Client: The target is large ribosomal subunit protein bL9 from Pseudomonadota: MEVILLEKIQNLGDLGSLVKVKNGYARNYLIPQKKAVRATEDAKALVEERRRALAEEEGKRLESAQARAELATKEISVVRLCSEEGRLYGSVTPADIAATMTEAGTRIEKSEVFLPEGPLKNTGEFEADVILHPEVRFAVKVNVVGEQDGEPADATGGEEQDGDLSDAAGGEEQDEPGGED

The starting design is a 75-residue minibinder: SDRIKELFDKYKKYFSFDDLRDILRATFMELDDEVERAAAEEGMSSDEYFDKHRDELMDELERRFERRLEEFRNQ

Co-folded model of the target and the binder:
């Protein structure tokens, strides 16, 4: 008996596959359980039409992802407040990388950016993975550039200057022992 | 159909659904070949033969399915 599968069945076929099976298996399991239908000409035509439409949609998603990957910036720079040793007061996340890449020209979602060792916490050169589609992946170089609190490398002594009475604002989002941000 | 659902419910705690389905298919492949031969000897279709002997054939299916499950577990 020829049947058309209504779901993927391991060792038999994928959704919409036309397969030949034994009559008892089809009549007593596949069809009653709504896992397949008889391969009538009407059923074949409907499944083929739906399959073609789905393949066209998936082809468009792949082409869009390929076009995004071709236009995407492969190197970005992110400026963050840091200590004299180059530790960030906060971090650089996949969301920050996605936002920076989007500003550079091609829309990238935070869910499409991956940092294998977690958020970046130091200045330097790092690499992030961007996955736009299961078949479309690329690396982006992330340059984390350090910025002192508007002053040379905390060399002036952190929050307060020696007579300047500069604000003690230090960093805001410090994950190292200093605190700030 | 209800019998097969009950049979899967009995064993789903011990075996994956994919394994139960694959073993069921193998069991039907063997049984359906025998049904085809028996139906031909009686001058009827396999579908008619199965319907005529449904309870007996489903009892035999269940016995063979359970035997295949035991063999699968021992591998």
């Amino acid at each position: 008996m020829e049947v058309i599968l209504l779901e993927k069945i391991q060792n038999l076929g994928d959704l919409g596959s036309l397969v030949k099976v034994k009559n008892g298996y089809a009549r007593n399991y596949l069809i009653p359980q709504k896992k397949a239908v008889r391969a009538t000409e009407d059923a074949k035509a409907l499944v083929e039409e739906r399959r073609r439409a789905l393949a066209e949609e998936e082809g468009k998603r792949l082409e869009s992802a390929q076009a995004r990957a071709e236009l995407a910036t492969k190197e970005i720079s992110v400026v963050r407040l840091c200590s004299e040793e180059g530790r960030l007061y906060g971090s650089v996340t996949p969301a920050d990388i996605a936002a920076t890449m989007t500003e550079a020209g091609t829309r990238i979602e935070k869910s499409e950016v991956f940092l294998p060792e977690g958020p970046l916490k130091n200045t330097g050169e790092f690499e992030a993975d961007v996955i736009l589609h299961p078949e479309v992946r690329f690396a982006v170089k992330v340059n984390v550039v350090g910025e002192q609190d508007g002053e040379p490398a905390d060399a002036t002594g952190g929050e307060e200057q020696d007579g300047d009475l500069s604000d003690a604002a230090g960093g805001e989002e410090q994950d190292e022992p200093g605190g700030e941000d | 159909s209800d019998r097969i659902k009950e049979l899967f419910d009995k064993y789903k705690k011990y075996f994956s659904f994919d394994d139960l389905r694959d073993i069921l298919r193998a069991t039907f492949m063997e049984l359906d070949d025998e049904v085809e031969r028996a139906a031909a000897e009686e001058g009827m279709s396999s579908d008619e033969y199965f319907d005529k002997h449904r309870d007996e054939l489903m009892d035999e299916l269940e016995r063979r399915f359970e035997r295949r499950l035991e063999e699968f577990r021992n591998q």

Where do they meet?

Consultant: The site centers on a helical stretch of the target containing G24, Y25, R27, N28 and Y29, flanked by loop residues such as I9, N11 and K22. The binder's first helix lies against Y29, its second runs across the site, and its third meets R27 and N28. All structures and binding outcomes here are computed, not measured.

Client: True or false: the binder mutations S1V, L24F and F28Y together favor predicted binding.

Consultant: False; they strongly disfavor it. Originally, binder S1 grazes the target, L24 rests on target Y25 and Y29, and F28 lies against G24, Y25 and N28. The variant has no reliable pose. Larger side chains may crowd this patch, but no single mutation can be blamed.

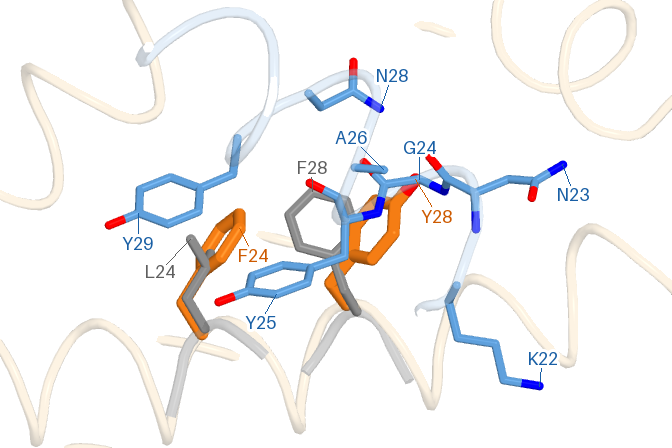
L24F and F28Y overlaid on the earlier pose near target G24, Y25, N28 and Y29, with old side chains gray, new ones orange and target residues blue. These views use one predicted model apiece and draw its polar contacts as dashes; a bond that most other predictions lack is treated as absent in the text.

Client: Does combining S1Y, F8S and D22N make the binder stick better?

Consultant: No, predicted binding is far worse. The mutations remove binder F8's ring from target Y29 and the charge from D22, which hydrogen bonds to target N11. The model settles on no convincing complex, so their separate effects are unknown.

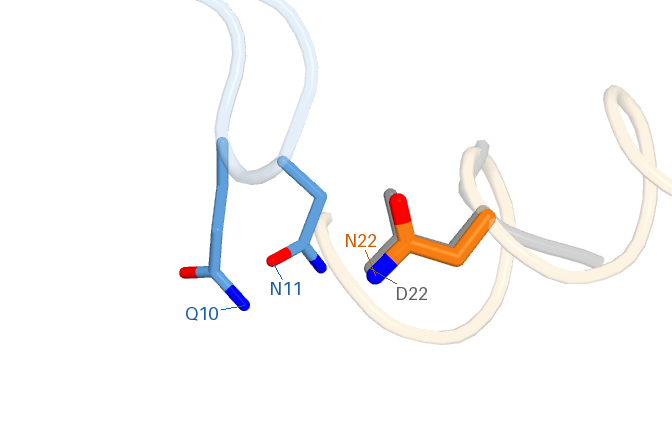
D22N overlaid on the earlier pose beside target Q10 and N11.

Client: Say whether D22N, F28L and D33W together raise binding.

Consultant: They don't; they lower it sharply in the prediction. Besides neutralizing D22, they take away binder F28's ring and D33's salt bridge to target K22. Any of these could matter, and the variant's placement is too uncertain to tell.

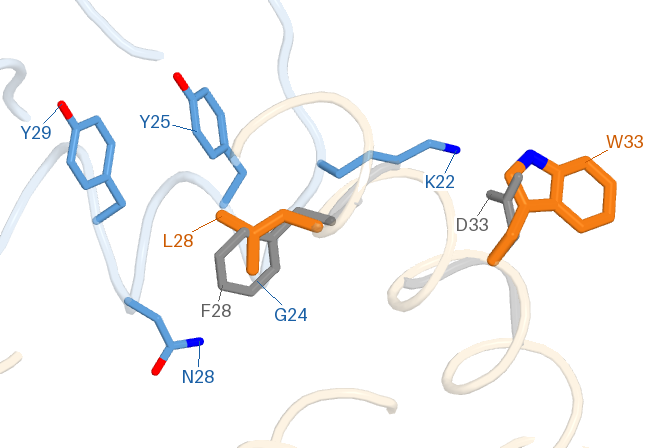
F28L and D33W overlaid on the earlier pose near target K22, G24, Y25 and N28.

Client: Might the variant with F8Y, D22E and E42Q bind more poorly?

Consultant: Yes, much poorer binding is expected. The changes look mild: a hydroxyl on the ring facing target Y29, a longer acid opposite N11, and an amide at a position with no lasting contact. Yet no dependable pose emerges, and the contacts don't explain why.

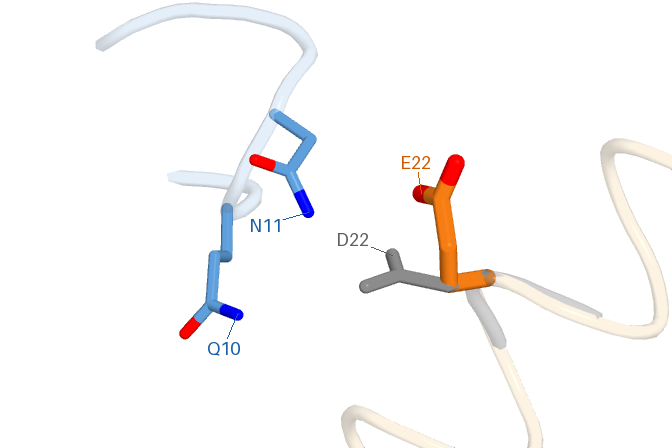
D22E overlaid on the earlier pose beside target Q10 and N11.

Client: Should D33W with F50L and R54H be considered a downgrade?

Consultant: Yes, a large predicted downgrade. In the starting design, binder F50 leans on target N28 and R54 hydrogen bonds to it. Altering both while removing D33's charge may weaken both areas, though there is no trustworthy pose to inspect.

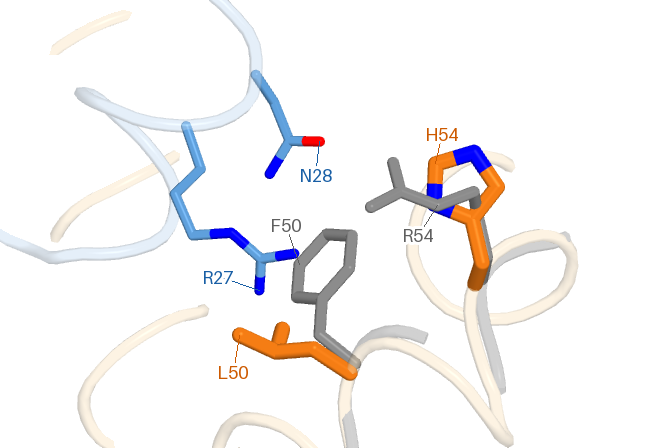
F50L and R54H overlaid on the earlier pose near target R27 and N28.

Client: If we make I4V, D33A and D51T, do we lose affinity?

Consultant: Yes, predicted affinity falls steeply. Binder I4 touches target Y29, while D33 and D51 pair with K22 and R27. Trimming the first and neutralizing the acids leaves no clear binding mode, so the starting sequence remains the working design.

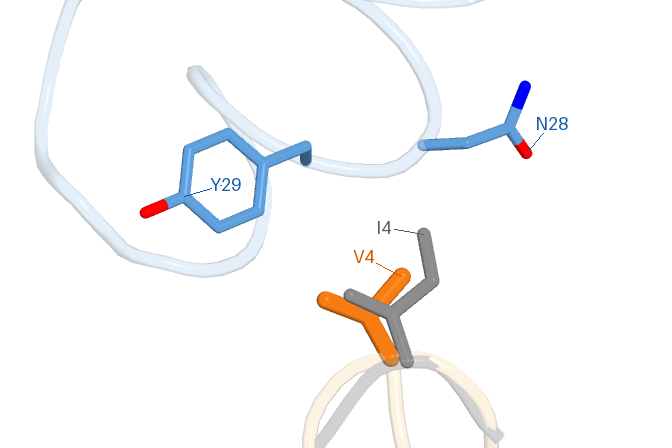
I4V overlaid on the earlier pose near target N28 and Y29.

Client: True or false: F8Q alone favors binding.

Consultant: True, in the prediction, and it joins the working design. The phenylalanine sat against target Y29, whereas the glutamine hydrogen bonds to target Q33. Elsewhere, binder R25 gains contact with L12, F28 reaches Y29, and E36 forms a salt bridge with K22, while the R21 contact with I9 and the D22 bond to N11 are lost. The benefit may come from this wider resettling as much as from the amide.

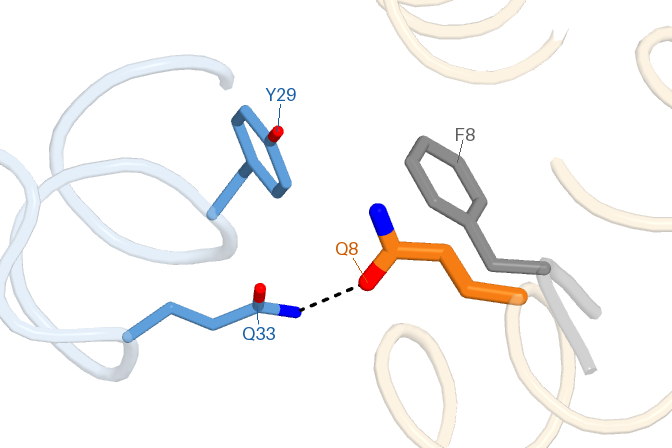
F8Q with target Y29 and Q33.

Client: Does R21E make the working design stick better?

Consultant: Yes, it greatly improves predicted binding and is carried forward. The arginine only skims target I9, Q10 and Y29. The glutamate nestles against I9 and Y29 and hydrogen bonds to Y25 and Y29, plausibly because a carboxylate accepts bonds well from tyrosine hydroxyls. Binder Q8 switches its bond from Q33 to Y29, and D18 meets Q10. Backbone-mediated bonds from binder R25 to N11 and D47 to R27 disappear.

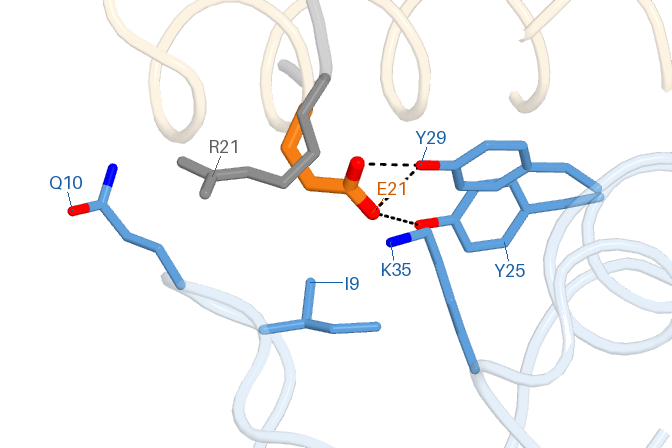
R21E with target I9, Q10, Y25, Y29 and K35.

Client: Say whether H53N raises binding.

Consultant: It doesn't; predicted binding is about flat. Neither side chain at this position on the binder's third helix holds a contact with the target, which probably explains the indifference. The working design keeps H53.

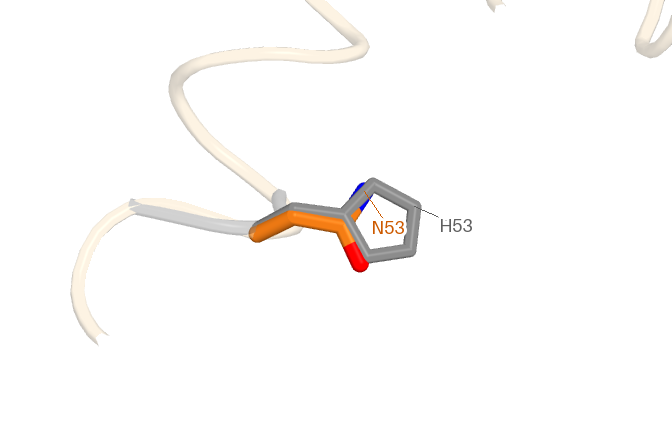
H53N, with no target residue near enough to be drawn.

Client: Might the E21N variant bind more poorly?

Consultant: Yes, poorer binding is expected. Asparagine keeps a hydrogen bond to target Y29, but loses glutamate's bond to Y25 and its packing against I9 and Y29. Being polar is apparently not enough: reach, charge or both seem to count. E21 stays.

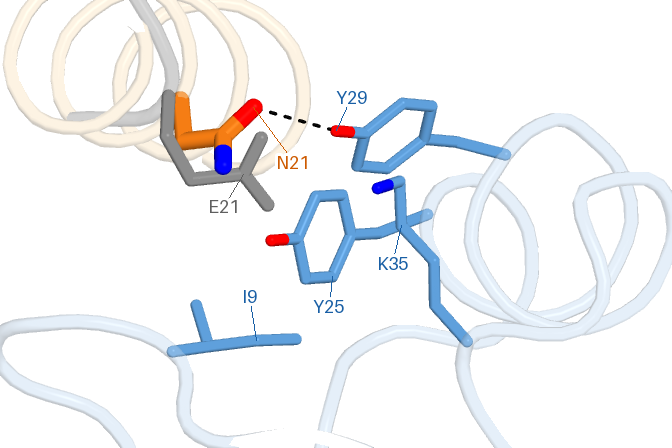
E21N with target I9, Y25, Y29 and K35.

Client: Is D51M a downgrade from the working design?

Consultant: Yes, a predicted downgrade. The binder's aspartate forms a salt bridge with target R27, while methionine finds no stable contact. An uncharged, greasy side chain seems a poor substitute opposite that arginine, so D51 stays.

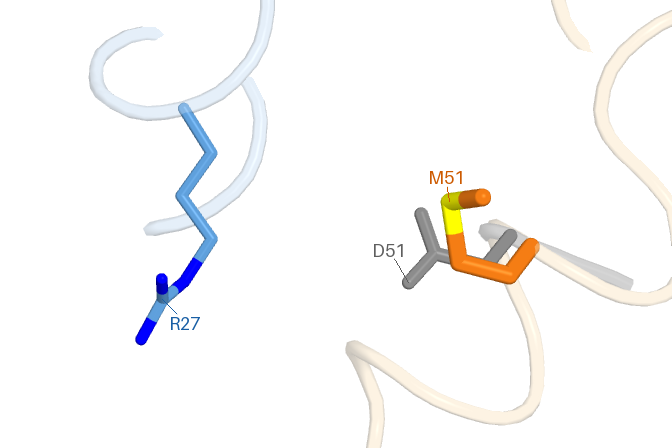
D51M with target R27.

Client: If we make D32H, do we lose affinity?

Consultant: Yes, modelled affinity drops heavily. Binder D32 sits against target K22 and G24 and hydrogen bonds to the backbone of G24 and Y25. Such backbone NH groups near the start of a helix suit a small carboxylate. Histidine retains only the K22 contact, and the salt bridges from binder D33 and E36 to K22 vanish too. D32 is retained.

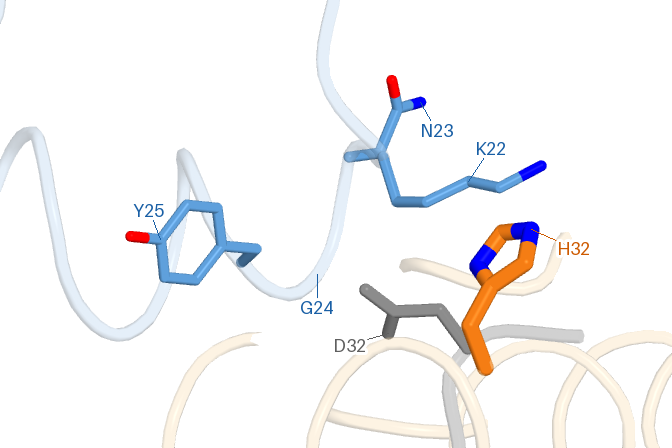
D32H with target K22, N23, G24 and Y25.

Client: True or false: K5P, M29H and D33S together favor binding.

Consultant: True, as computed, and all three enter the working design. Binder K5 hardly reached target Q33, and M29 hardly reached K22; P5 and H29 now rest against those residues. S33 gives up the salt bridge and just brushes K22. Closer packing may outweigh that loss, but the credit cannot be divided. It does show that the earlier designs replacing D33 are no proof that it is essential.

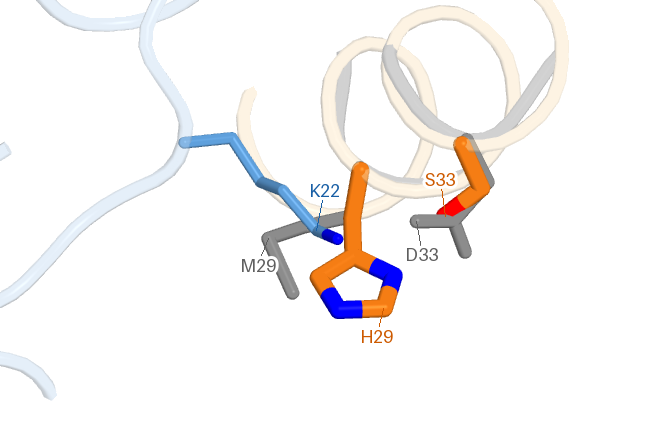
M29H and D33S with target K22.

Client: Does L24Y help the binder stick?

Consultant: No, it makes predicted binding much worse. Tyrosine touches target Y29 as leucine does, but binder I4 and Q8 lose their packing on that ring, and R25 loses its contact with N11. A new salt bridge from binder D32 to K22 does not compensate. The larger side chain probably displaces its neighbors, which would also fit the earlier design containing L24F. L24 stays.

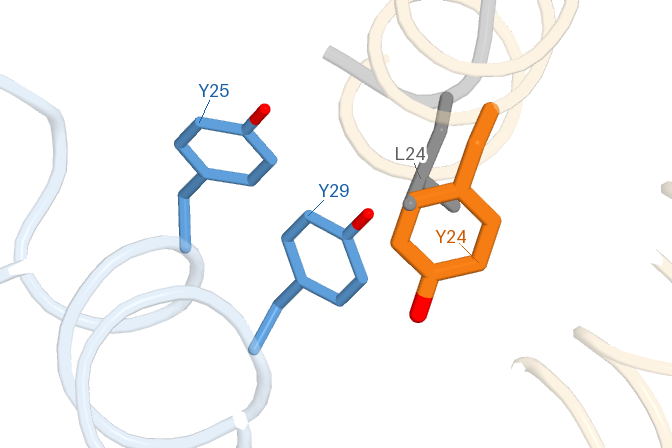
L24Y with target Y25 and Y29.

Client: Say whether E21F raises binding.

Consultant: It doesn't; the prediction is far lower. In the current working design, binder E21 packs against and hydrogen bonds to target Y29 and forms a salt bridge with K35, despite the nearby negative charge of E7. Phenylalanine can make neither polar interaction and only glances off I9, Y29 and K35. Binder R25 also loses contact with L12. The glutamate is kept.

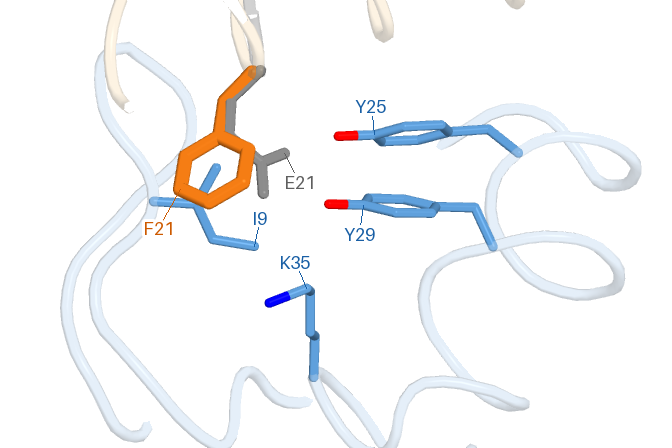
E21F with target I9, Y25, Y29 and K35.

Client: Might the D32N variant bind more poorly?

Consultant: Yes, far poorer binding is expected. Asparagine still fits against target K22 and G24, but the backbone hydrogen bonds to G24 and Y25 are gone, as is binder D47's bond to N23. Since both histidine and the similarly sized asparagine lose those backbone bonds, the carboxylate itself seems to be what matters. D32 stays.

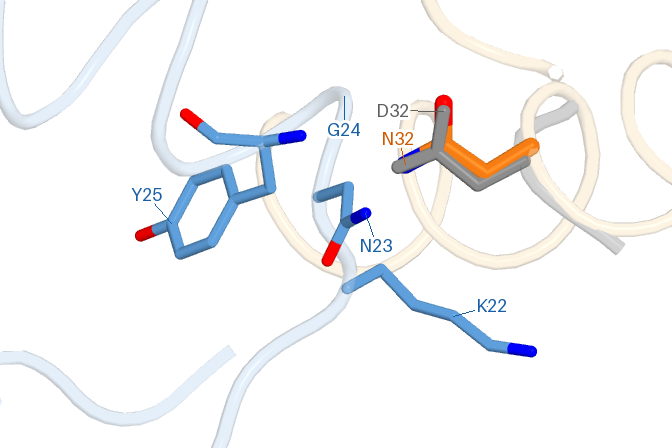
D32N with target K22, N23, G24 and Y25.

Client: Which design comes out best overall?

Consultant: The one carrying K5P, F8Q, R21E, M29H and D33S. It is predicted to bind far better than the start, and its interface is modelled with confidence. Its sequence is: SDRIPELQDKYKKYFSFDDLEDILRATFHELDSEVERAAAEEGMSSDEYFDKHRDELMDELERRFERRLEEFRNQ

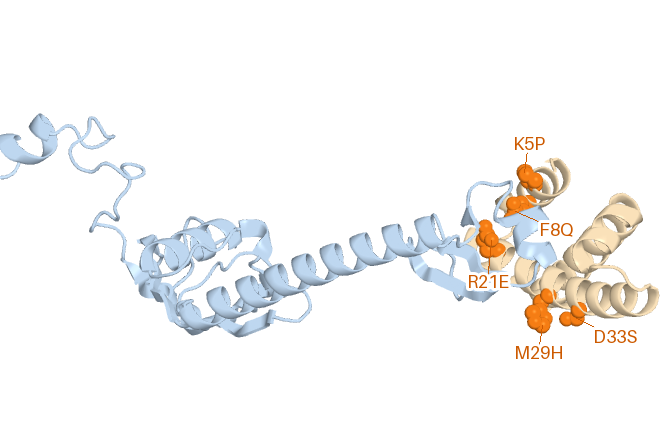
The whole final complex, with the target pale blue, the binder pale orange and side chains that differ from the start as orange spheres.

Client: What does this target want from a binder?

Consultant: The predictions favor well-placed acids around a snug aromatic patch. The clearest preferences are aspartate at binder position 32, for the backbone of target G24 and Y25; glutamate at 21, for Y29 and K35; and aspartate at 51, for R27. Around target Y29, they favor leucine over tyrosine at binder position 24 and glutamine over phenylalanine at 8.

Binder I4 and F28 complete that patch, D22 and R25 hold the target loop around N11, E36 pairs with K22, and D47, F50 and R54 meet R27 and N28. None of these is changed alone, so their importance is inferred from contacts. P5, H29 and S33 are favored as a set, and position 53 appears indifferent between histidine and asparagine.

The predictions argue against extra bulk at 24, against arginine, asparagine or phenylalanine at 21, and against giving up the acid at 51 or 32, where even the closely related amide falls far short.